Shaping a nanobody against L-rhamnose mutarotase

A helix-borne tryptophan, flanked by acidic and basic side chains, marks this site on bacterial L-rhamnose mutarotase. The binder is a nanobody. All structures and binding outcomes here are computer predictions, not measurements.

Target: MKSMSPVGSVLKLRPNCYEEYKRRHDGLWPELADLMRENGINMVIYRFEDFIFCYGTAPSDEMWERVNRHSISQRWNEYMKDVLETDKEGKLIVHRLNQAFCFGDFP

Starting nanobody: QVQLVESGGGLVQSGDSLRLSCTASGRLYSGIVMGWYRQAPGKRRELVADILSDGLTNYADSVKGRFTISRDNTKDTVYLQMNSLKPEDTAVYYCNADSFAYGLDYWGKGTQVTVSS

Co-folded model of the target and the binder:
């Protein structure tokens, strides 16, 4: 049976940036929302302290690659760099999570 | 583990062509994105072109119409045909293989391309 492709990740907010982070997501760019919708992306984001936990699913691994490489996604990532931690080369620090357990209808 | 090995760099004159190639020394995820980045002295590393496993391509504006990226999935190899080279194309060119779905990010050691006027 073909299942969805899950991705779990953690990012860290820059100090005192959660309200701005949330404001930007509440106003998600329509073009980015359309890209995600057209490619079957589901996503939920939770916060704990300065950590941002993202869980998302796509119909396939290839759909993740298409969405991630799209120019609007790259522009969004660039836009978010002043509220999320970056490494010394200015790249967003994204910690990919291993799935420890899954129960129910989640992939 | 996986090593990316570039070849084809060198010193050429303005207007010349070069072809870069990059081969993975191990098995790559079949959906991996392969591409080329470049870094000139004193500048940040920038995307030149990338290509998905299904052949979909993306190019930096500065190289559109002059550079062509292609890949051979059976050999885990990516190519960059660079035509009409200009002095501003002078940089170290790095091969990259990347996957968002699996959190993979492999880089080659780079190959120097120098374009004299």
């Amino acid at each position: 049976m073909k299942s969805m492709s899950p991705v779990g990740s953690v990012l860290k907010l820059r100090p005192n940036c959660y309200e701005e982070y949330k404001r930007r997501h509440d106003g998600l760019w329509p073009e980015l929302a359309d890209l995600m919708r057209e490619n079957g992306i589901n996503m939920v984001i939770y916060r704990f302290e300065d950590f941002i936990f993202c869980y998302g699913t796509a119909p396939s691994d290839e759909m993740w690659e298409r969405v991630n490489r799209h120019s609007i996604s790259q522009r969004w990532n660039e836009y978010m760099k002043d509220v999320l931690e970056t490494d010394k080369e200015g790249k967003l620090i994204v910690h990919r999570l291993n799935q420890a357990f899954c129960f129910g209808d989640f992939p | 583990q996986v090593q990316l090995v570039e070849s084809g760099g060198g010193l050429v004159q303005s207007g010349d062509s070069l072809r870069l190639s990059c081969t993975a020394s191990g098995r790559l995820y079949s959906g991996i994105v392969m591409g080329w980045y470049r870094q000139a002295p004193g500048k940040r590393r920038e995307l030149v072109a990338d290509i998905l496993s299904d052949g979909l391509t993306n190019y930096a504006d500065s190289v559109k119409g002059r550079f062509t990226i292609s890949r051979d999935n059976t050999k885990d190899t990516v190519y960059l045909q660079m035509n009409s080279l200009k002095p501003e194309d002078t940089a170290v060119y790095y091969c990259n293989a990347d996957s968002f779905a699996y959190g993979l990010d492999y880089w080659g050691k780079g190959t120097q391309v120098t374009v004299s006027s």

Residues are numbered sequentially along each chain, not by an antibody scheme. Every change is made in the nanobody and judged against the working design, the best so far.

Round 1. What does Tyr102Arg do? In CDR3, Tyr102 lies against the target's Asp61 and hydrogen-bonds to it. Prediction: binding improves, and this becomes the working design. Arg102 forms a salt bridge with Asp61, and a positive charge probably suits this acidic stretch of helix. The binder's Asp98 also pairs with target Arg69, while its Asp105 loses a salt bridge to target Lys91.

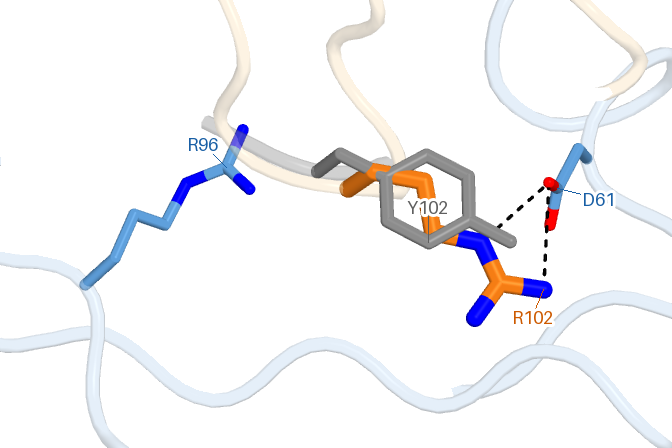
Tyr102Arg beside the target's Asp61 and Arg96, with the old side chain gray, the new one orange and target residues blue. The close-ups each come from a single predicted structure, whose polar contacts are dashed; the description keeps to bonds found in a majority of the models.

Round 2. How does Gly31Gln + Ser99Phe + Phe100Leu fare? The backbone of Gly31, in CDR1, bonds to the target's Glu62, and Ser99 grazes its Glu65. Phe100 rests on target Val7, Trp64 and Asn68. Prediction: the trio severely impairs binding. No reliable binding arrangement emerges. Leucine may fill the space beside Trp64 less well than a ring, though any of the three could be responsible.

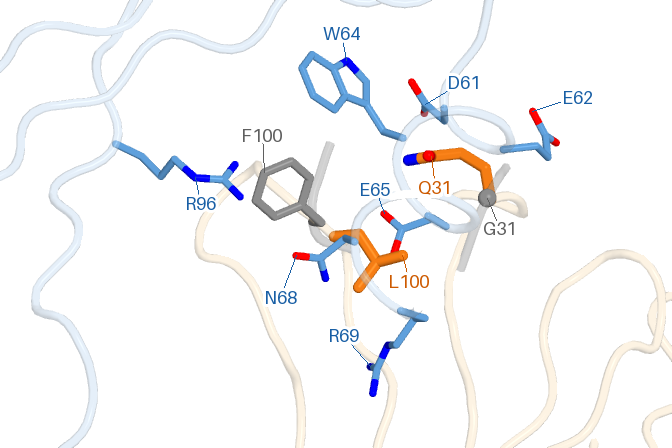
Phe100Leu and Gly31Gln, overlaid on the earlier pose, near target Glu62, Trp64 and Asn68.

Round 3. What follows from Met34Arg + Asp98Tyr + Ala101Ser? Met34 has no lasting target contact. Asp98 pairs with the target's Arg69 but lies near its like-charged Glu65, and Ala101 nestles against its Asp61 and Trp64. Prediction: binding is greatly impaired. The nanobody cannot be placed with confidence. Position 34 usually points into an antibody's core, so arginine there might disturb the fold.

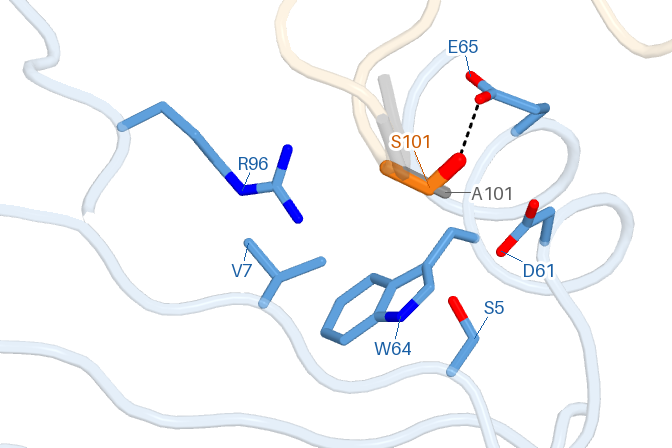
Ala101Ser near the target's Asp61, Trp64 and Glu65.

Round 4. And Ser30Glu + Gly31Ala + Ser53Arg + Leu56Tyr? Ser30 and Ser53 brush the target's Glu62, to which the Gly31 backbone bonds, while Leu56 leans on its Arg66. Prediction: these changes badly impair binding. The docking becomes uncertain. Glu30 could be repelled by target Asp61 and Glu62, but its effect is not isolated.

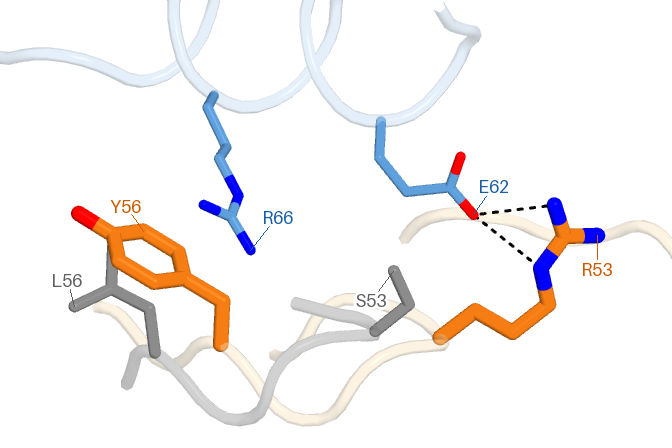
Leu56Tyr and Ser53Arg with the target's Glu62 and Arg66.

Round 5. What about Leu56Met + Asp98Phe + Ala101Ser + Arg102Ala? Leu56 touches the target's Arg66, and Ala101 its Asp61 and Trp64. Asp98 and Arg102 form salt bridges with target Arg69 and Asp61, respectively. Prediction: binding is sharply impaired. No dependable complex appears, perhaps because two charge pairs disappear at once.

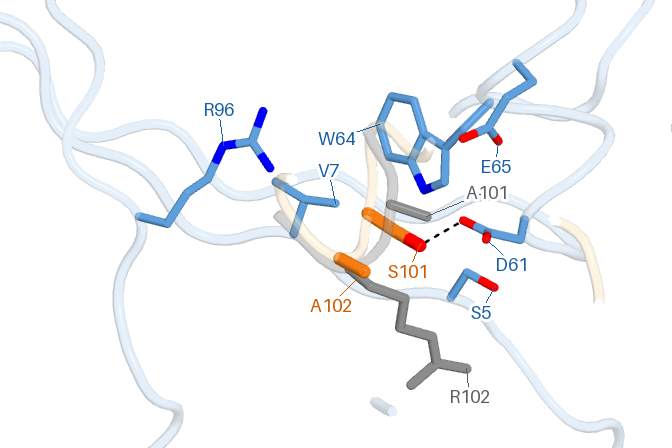
Ala101Ser and Arg102Ala near target Asp61, Trp64 and Arg96.

Round 6. What is the effect of Gly31Ala + Ser53Asp + Phe100Ile + Gly103Asp? Gly31 and Ser53 lie by the target's Glu62, Phe100 covers its Val7, Trp64 and Asn68, and Gly103 skims its Arg96. Prediction: the set strongly impairs binding. The binder's position is unresolved. Losing the ring at 100 is again a suspect, as is placing an acid near Glu62.

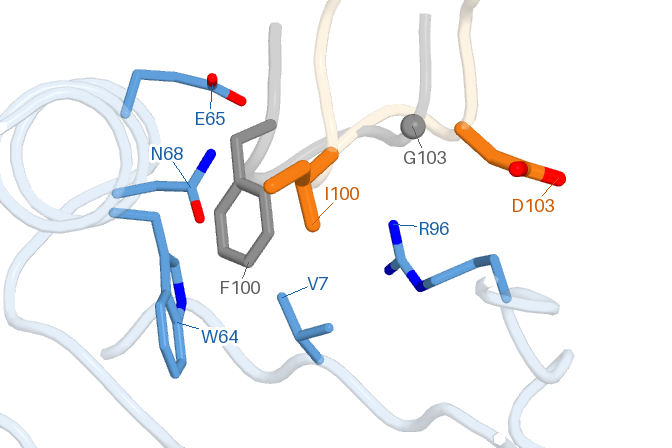
Phe100Ile and Gly103Asp with target Val7, Trp64 and Arg96.

Round 7. What does Ser99Arg do alone? This CDR3 serine makes only glancing contact with the target's Glu65. Prediction: it impairs binding drastically. No credible pose remains, although the nearby target acids would seem to welcome arginine. The contacts do not explain this, and charge matching alone is evidently a poor guide.

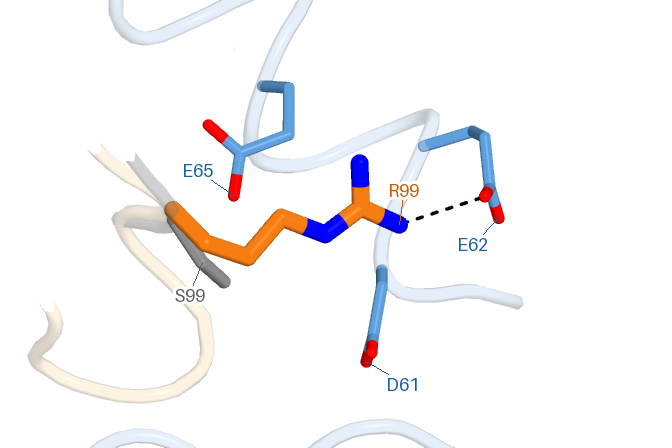
Ser99Arg beside the target's Asp61, Glu62 and Glu65.

Round 8. How does Gly31Glu + Leu56Ile + Phe100Trp compare? Gly31 bonds through its backbone to target Glu62, Leu56 meets target Arg66, and Phe100 sits against target Val7, Trp64 and Asn68. Prediction: binding is impaired. Ile56 and Trp100 keep their predecessors' contacts, but Glu31 presses against the target's Asp61. Repulsion between these acids may outweigh new hydrogen bonds from the binder's Tyr29 and Ser53.

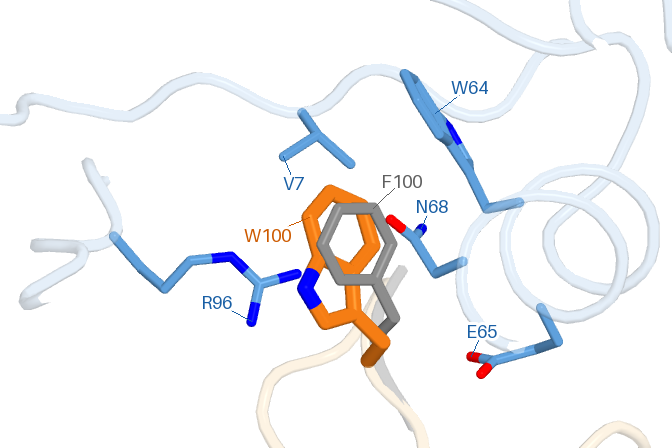
Phe100Trp among the target's Val7, Trp64 and Asn68.

Round 9. What comes of Gly31Arg + Val33Asp + Phe100Asn + Ala101Tyr? Gly31 bonds to the target's Glu62, and Val33 touches its Glu65 and Arg69. Phe100 and Ala101 both contact its Trp64. Prediction: together they impair binding heavily. The model settles on no trustworthy arrangement. Plausibly, asparagine cannot replace the ring's broad surface, or Asp33 is repelled by Glu65.

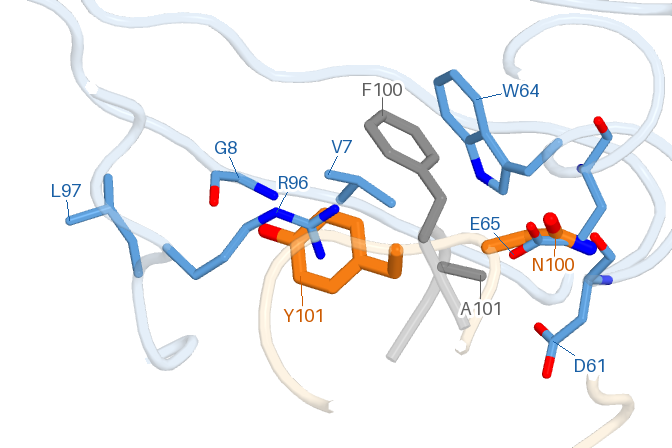
Ala101Tyr and Phe100Asn, overlaid on the earlier pose, near target Val7, Asp61 and Trp64.

Round 10. What happens with Asp50Tyr + Leu52Phe + Phe100Tyr? In CDR2, Asp50 forms a salt bridge with the target's Arg69 and Leu52 rests on its Arg66. Phe100 lies against its Val7, Trp64 and Asn68. Prediction: the combination improves binding, and all three changes are carried forward. Tyr50 lies on Arg69, Phe52 spans target Glu65, Arg66 and Arg69, and Tyr100 keeps the old contacts. The binder's framework Tyr37 gains a hydrogen bond to Arg69. Aromatic faces pair well with arginine, which may explain the gain, though no change is tested alone.

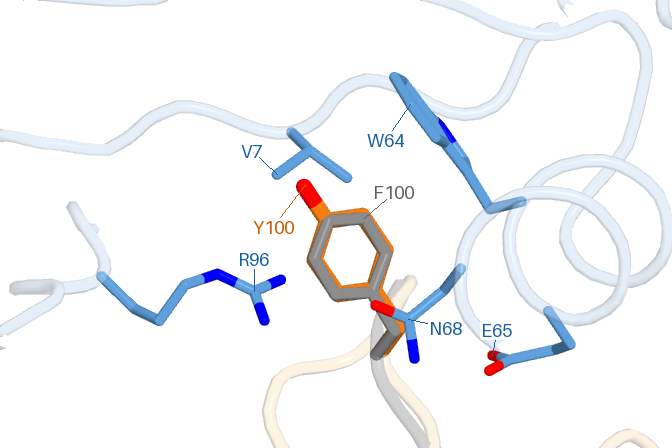
Phe100Tyr among target Val7, Trp64 and Asn68.

Round 11. What does Asp98Leu do? Asp98 still sits between the target's attracting Arg69 and repelling Glu65. Prediction: binding is impaired by a wide margin. No convincing complex forms. The salt bridge is necessarily gone, but the larger problem may be a bulky, greasy side chain between two charges.

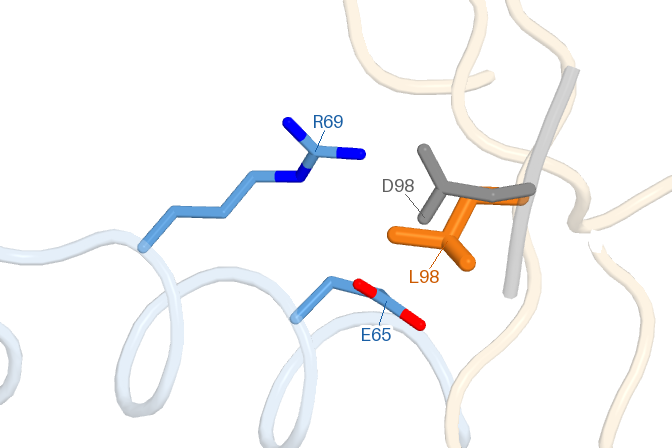
Asp98Leu with the target's Glu65 and Arg69.

Round 12. And Tyr50Ile + Phe52His + Arg102Ile + Gly103Lys? Tyr50 and Phe52 cover the target's Arg69, with Phe52 also reaching its Glu65 and Arg66. Arg102 pairs with target Asp61, and Gly103 grazes target Arg96. Prediction: this set greatly impairs binding. Its placement is unreliable. Reduced aromatic cover, a lost salt bridge and a lysine near Arg96 could each contribute.

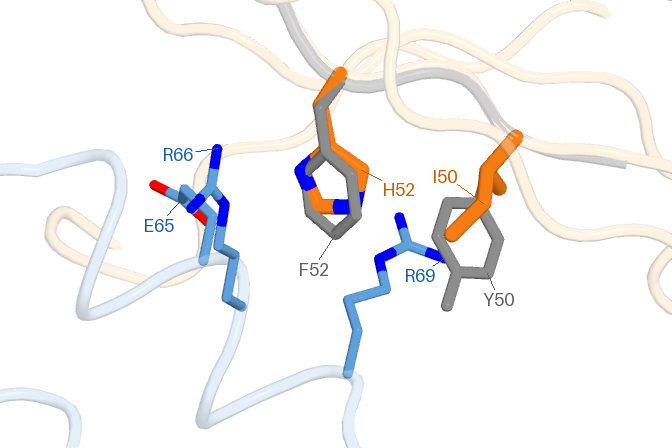
Phe52His and Tyr50Ile, overlaid on the earlier pose, with target Glu65, Arg66 and Arg69.

Round 13. How does Ala101Asn fare? Ala101 touches the target's Asp61 and Trp64, and its backbone bonds to target Glu65 and Arg96. Prediction: this single change severely impairs binding. The nanobody has no well-defined pose. A short polar group may be stranded here without suitable hydrogen-bond partners.

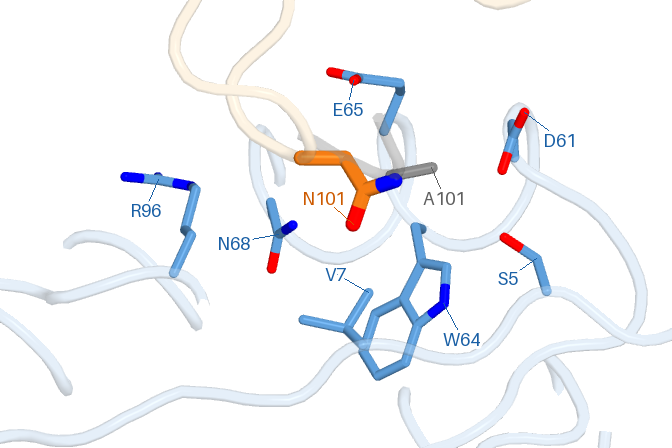
Ala101Asn near target Ser5, Asp61 and Trp64.

Round 14. How does Ala101Lys fare? The same alanine, against the target's Asp61 and Trp64, is replaced. Prediction: lysine improves binding and joins the working design. It stays against Asp61 and reaches a target strand, hydrogen-bonding to Ser5 and the backbone of Pro6. Its length probably finds partners that asparagine cannot. The binder's Asp105 regains target Lys91, while Arg102 loses its salt bridge to Asp61.

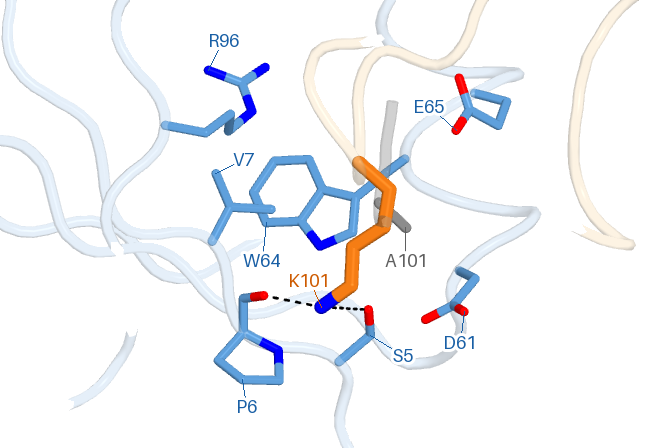
Ala101Lys with the target's Ser5, Pro6 and Asp61.

Round 15. What follows from Phe52Leu + Thr57Ala + Asp98Ser + Tyr100Trp? Phe52 spans the target's Glu65, Arg66 and Arg69, while Thr57 has no consistent contact. Asp98 pairs with target Arg69, and Tyr100 meets target Trp64, Asn68 and Arg96. Prediction: the changes impair binding. Ser98 hydrogen-bonds to Arg69 and Trp100 to Asn68, but Leu52 reaches only Arg66. The binder's Tyr37, Lys101 and Asp105 each lose a polar link, and these losses may outweigh the additions.

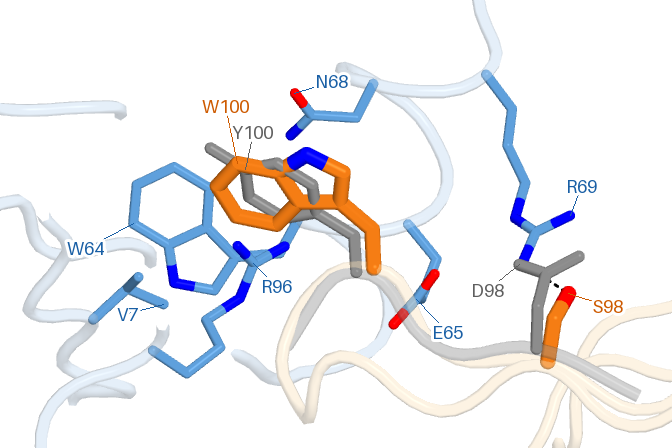
Tyr100Trp and Asp98Ser near target Trp64, Asn68 and Arg69.

Round 16. What is the effect of Gly103Tyr? This CDR3 glycine only brushes the target's Arg96. Prediction: binding is impaired. Tyr103 settles against target Val94 and Arg96, so the contacts alone do not explain the decline. The loop may depend on glycine's flexibility.

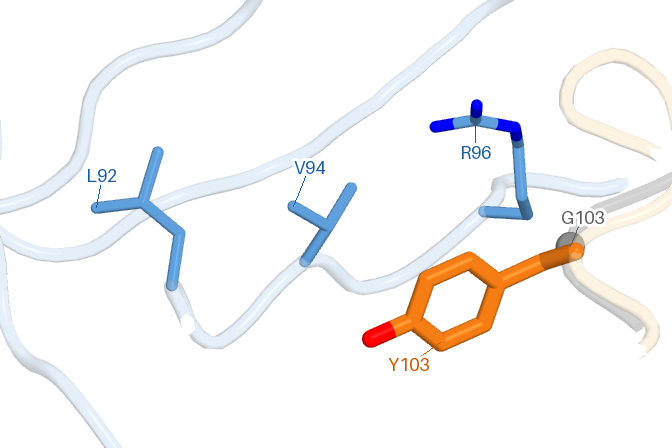
Gly103Tyr beside the target's Leu92, Val94 and Arg96.

Round 17. What comes of Asn58Asp + Asp98Gly + Ser99Tyr + Tyr100Phe? Asn58 has no stable target contact, Asp98 lies between the target's Glu65 and Arg69, and Ser99 hydrogen-bonds to Glu65. Tyr100 meets target Trp64, Asn68 and Arg96. Prediction: the four improve binding and are kept. Asp58 takes over a salt bridge to target Arg66 from the binder's Asp54. Tyr99 lies on target Asp61 and hydrogen-bonds to it, and Phe100 reaches target Val7. Gly98 gives up the Arg69 salt bridge but removes a charge beside Glu65, so that bridge appears dispensable in this setting. The credit cannot be divided.

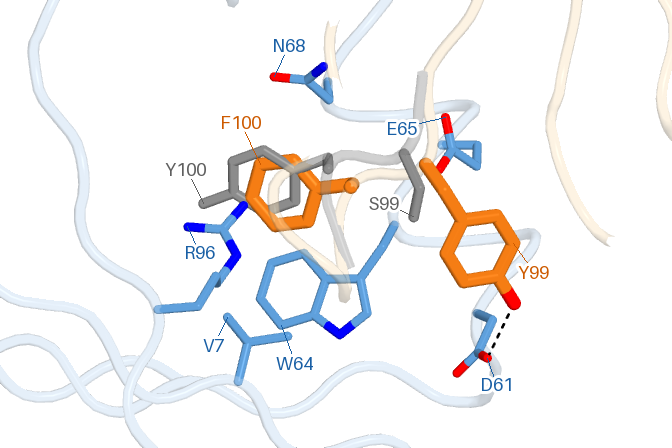
Tyr100Phe and Ser99Tyr with target Val7, Asp61 and Trp64.

The round 17 design is the best overall, with a confidently modelled interface and binding predicted to be greatly improved over the start. It carries Asp50Tyr + Leu52Phe + Asn58Asp + Asp98Gly + Ser99Tyr + Ala101Lys + Tyr102Arg.

Final nanobody: QVQLVESGGGLVQSGDSLRLSCTASGRLYSGIVMGWYRQAPGKRRELVAYIFSDGLTDYADSVKGRFTISRDNTKDTVYLQMNSLKPEDTAVYYCNAGYFKRGLDYWGKGTQVTVSS

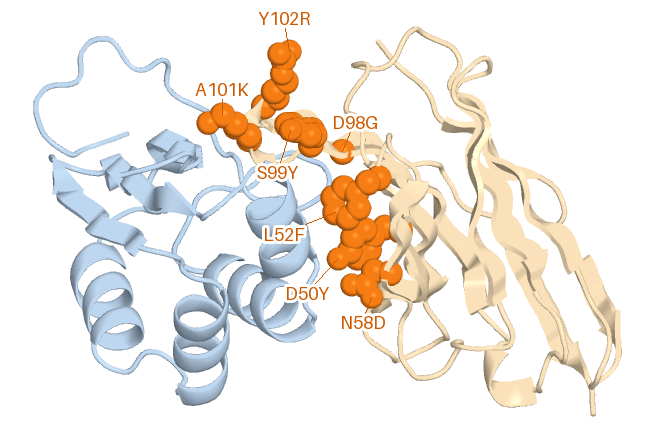
The final complex, with the target pale blue, the binder pale orange and side chains that differ from the start as orange spheres.

What does this target want? In CDR3, the predictions favor phenylalanine or tyrosine at 100, against the target's Trp64 and Asn68, with backbone bonds to its Glu65 and Arg96. They favor lysine at 101, reaching target Pro6 and Val7. Tyr99 on target Asp61 and Asp105 paired with target Lys91 complete this side. Arginine is favored over tyrosine at 102, although its salt bridge does not last.

Around the target's Arg66 and Arg69, the predictions favor aromatic rings at binder positions 50 and 52, an acid at 58, and hydrogen bonds from the binder's Tyr37 and Asn96. This evidence comes from grouped changes.

The predictions most clearly disfavor leucine at 98, arginine at 99, asparagine at 101 and tyrosine at 103, each tested alone. Less certainly, they argue against replacing Gly31, putting tryptophan or a nonaromatic residue at 100, and bringing acids close to the target's Asp61 and Glu62.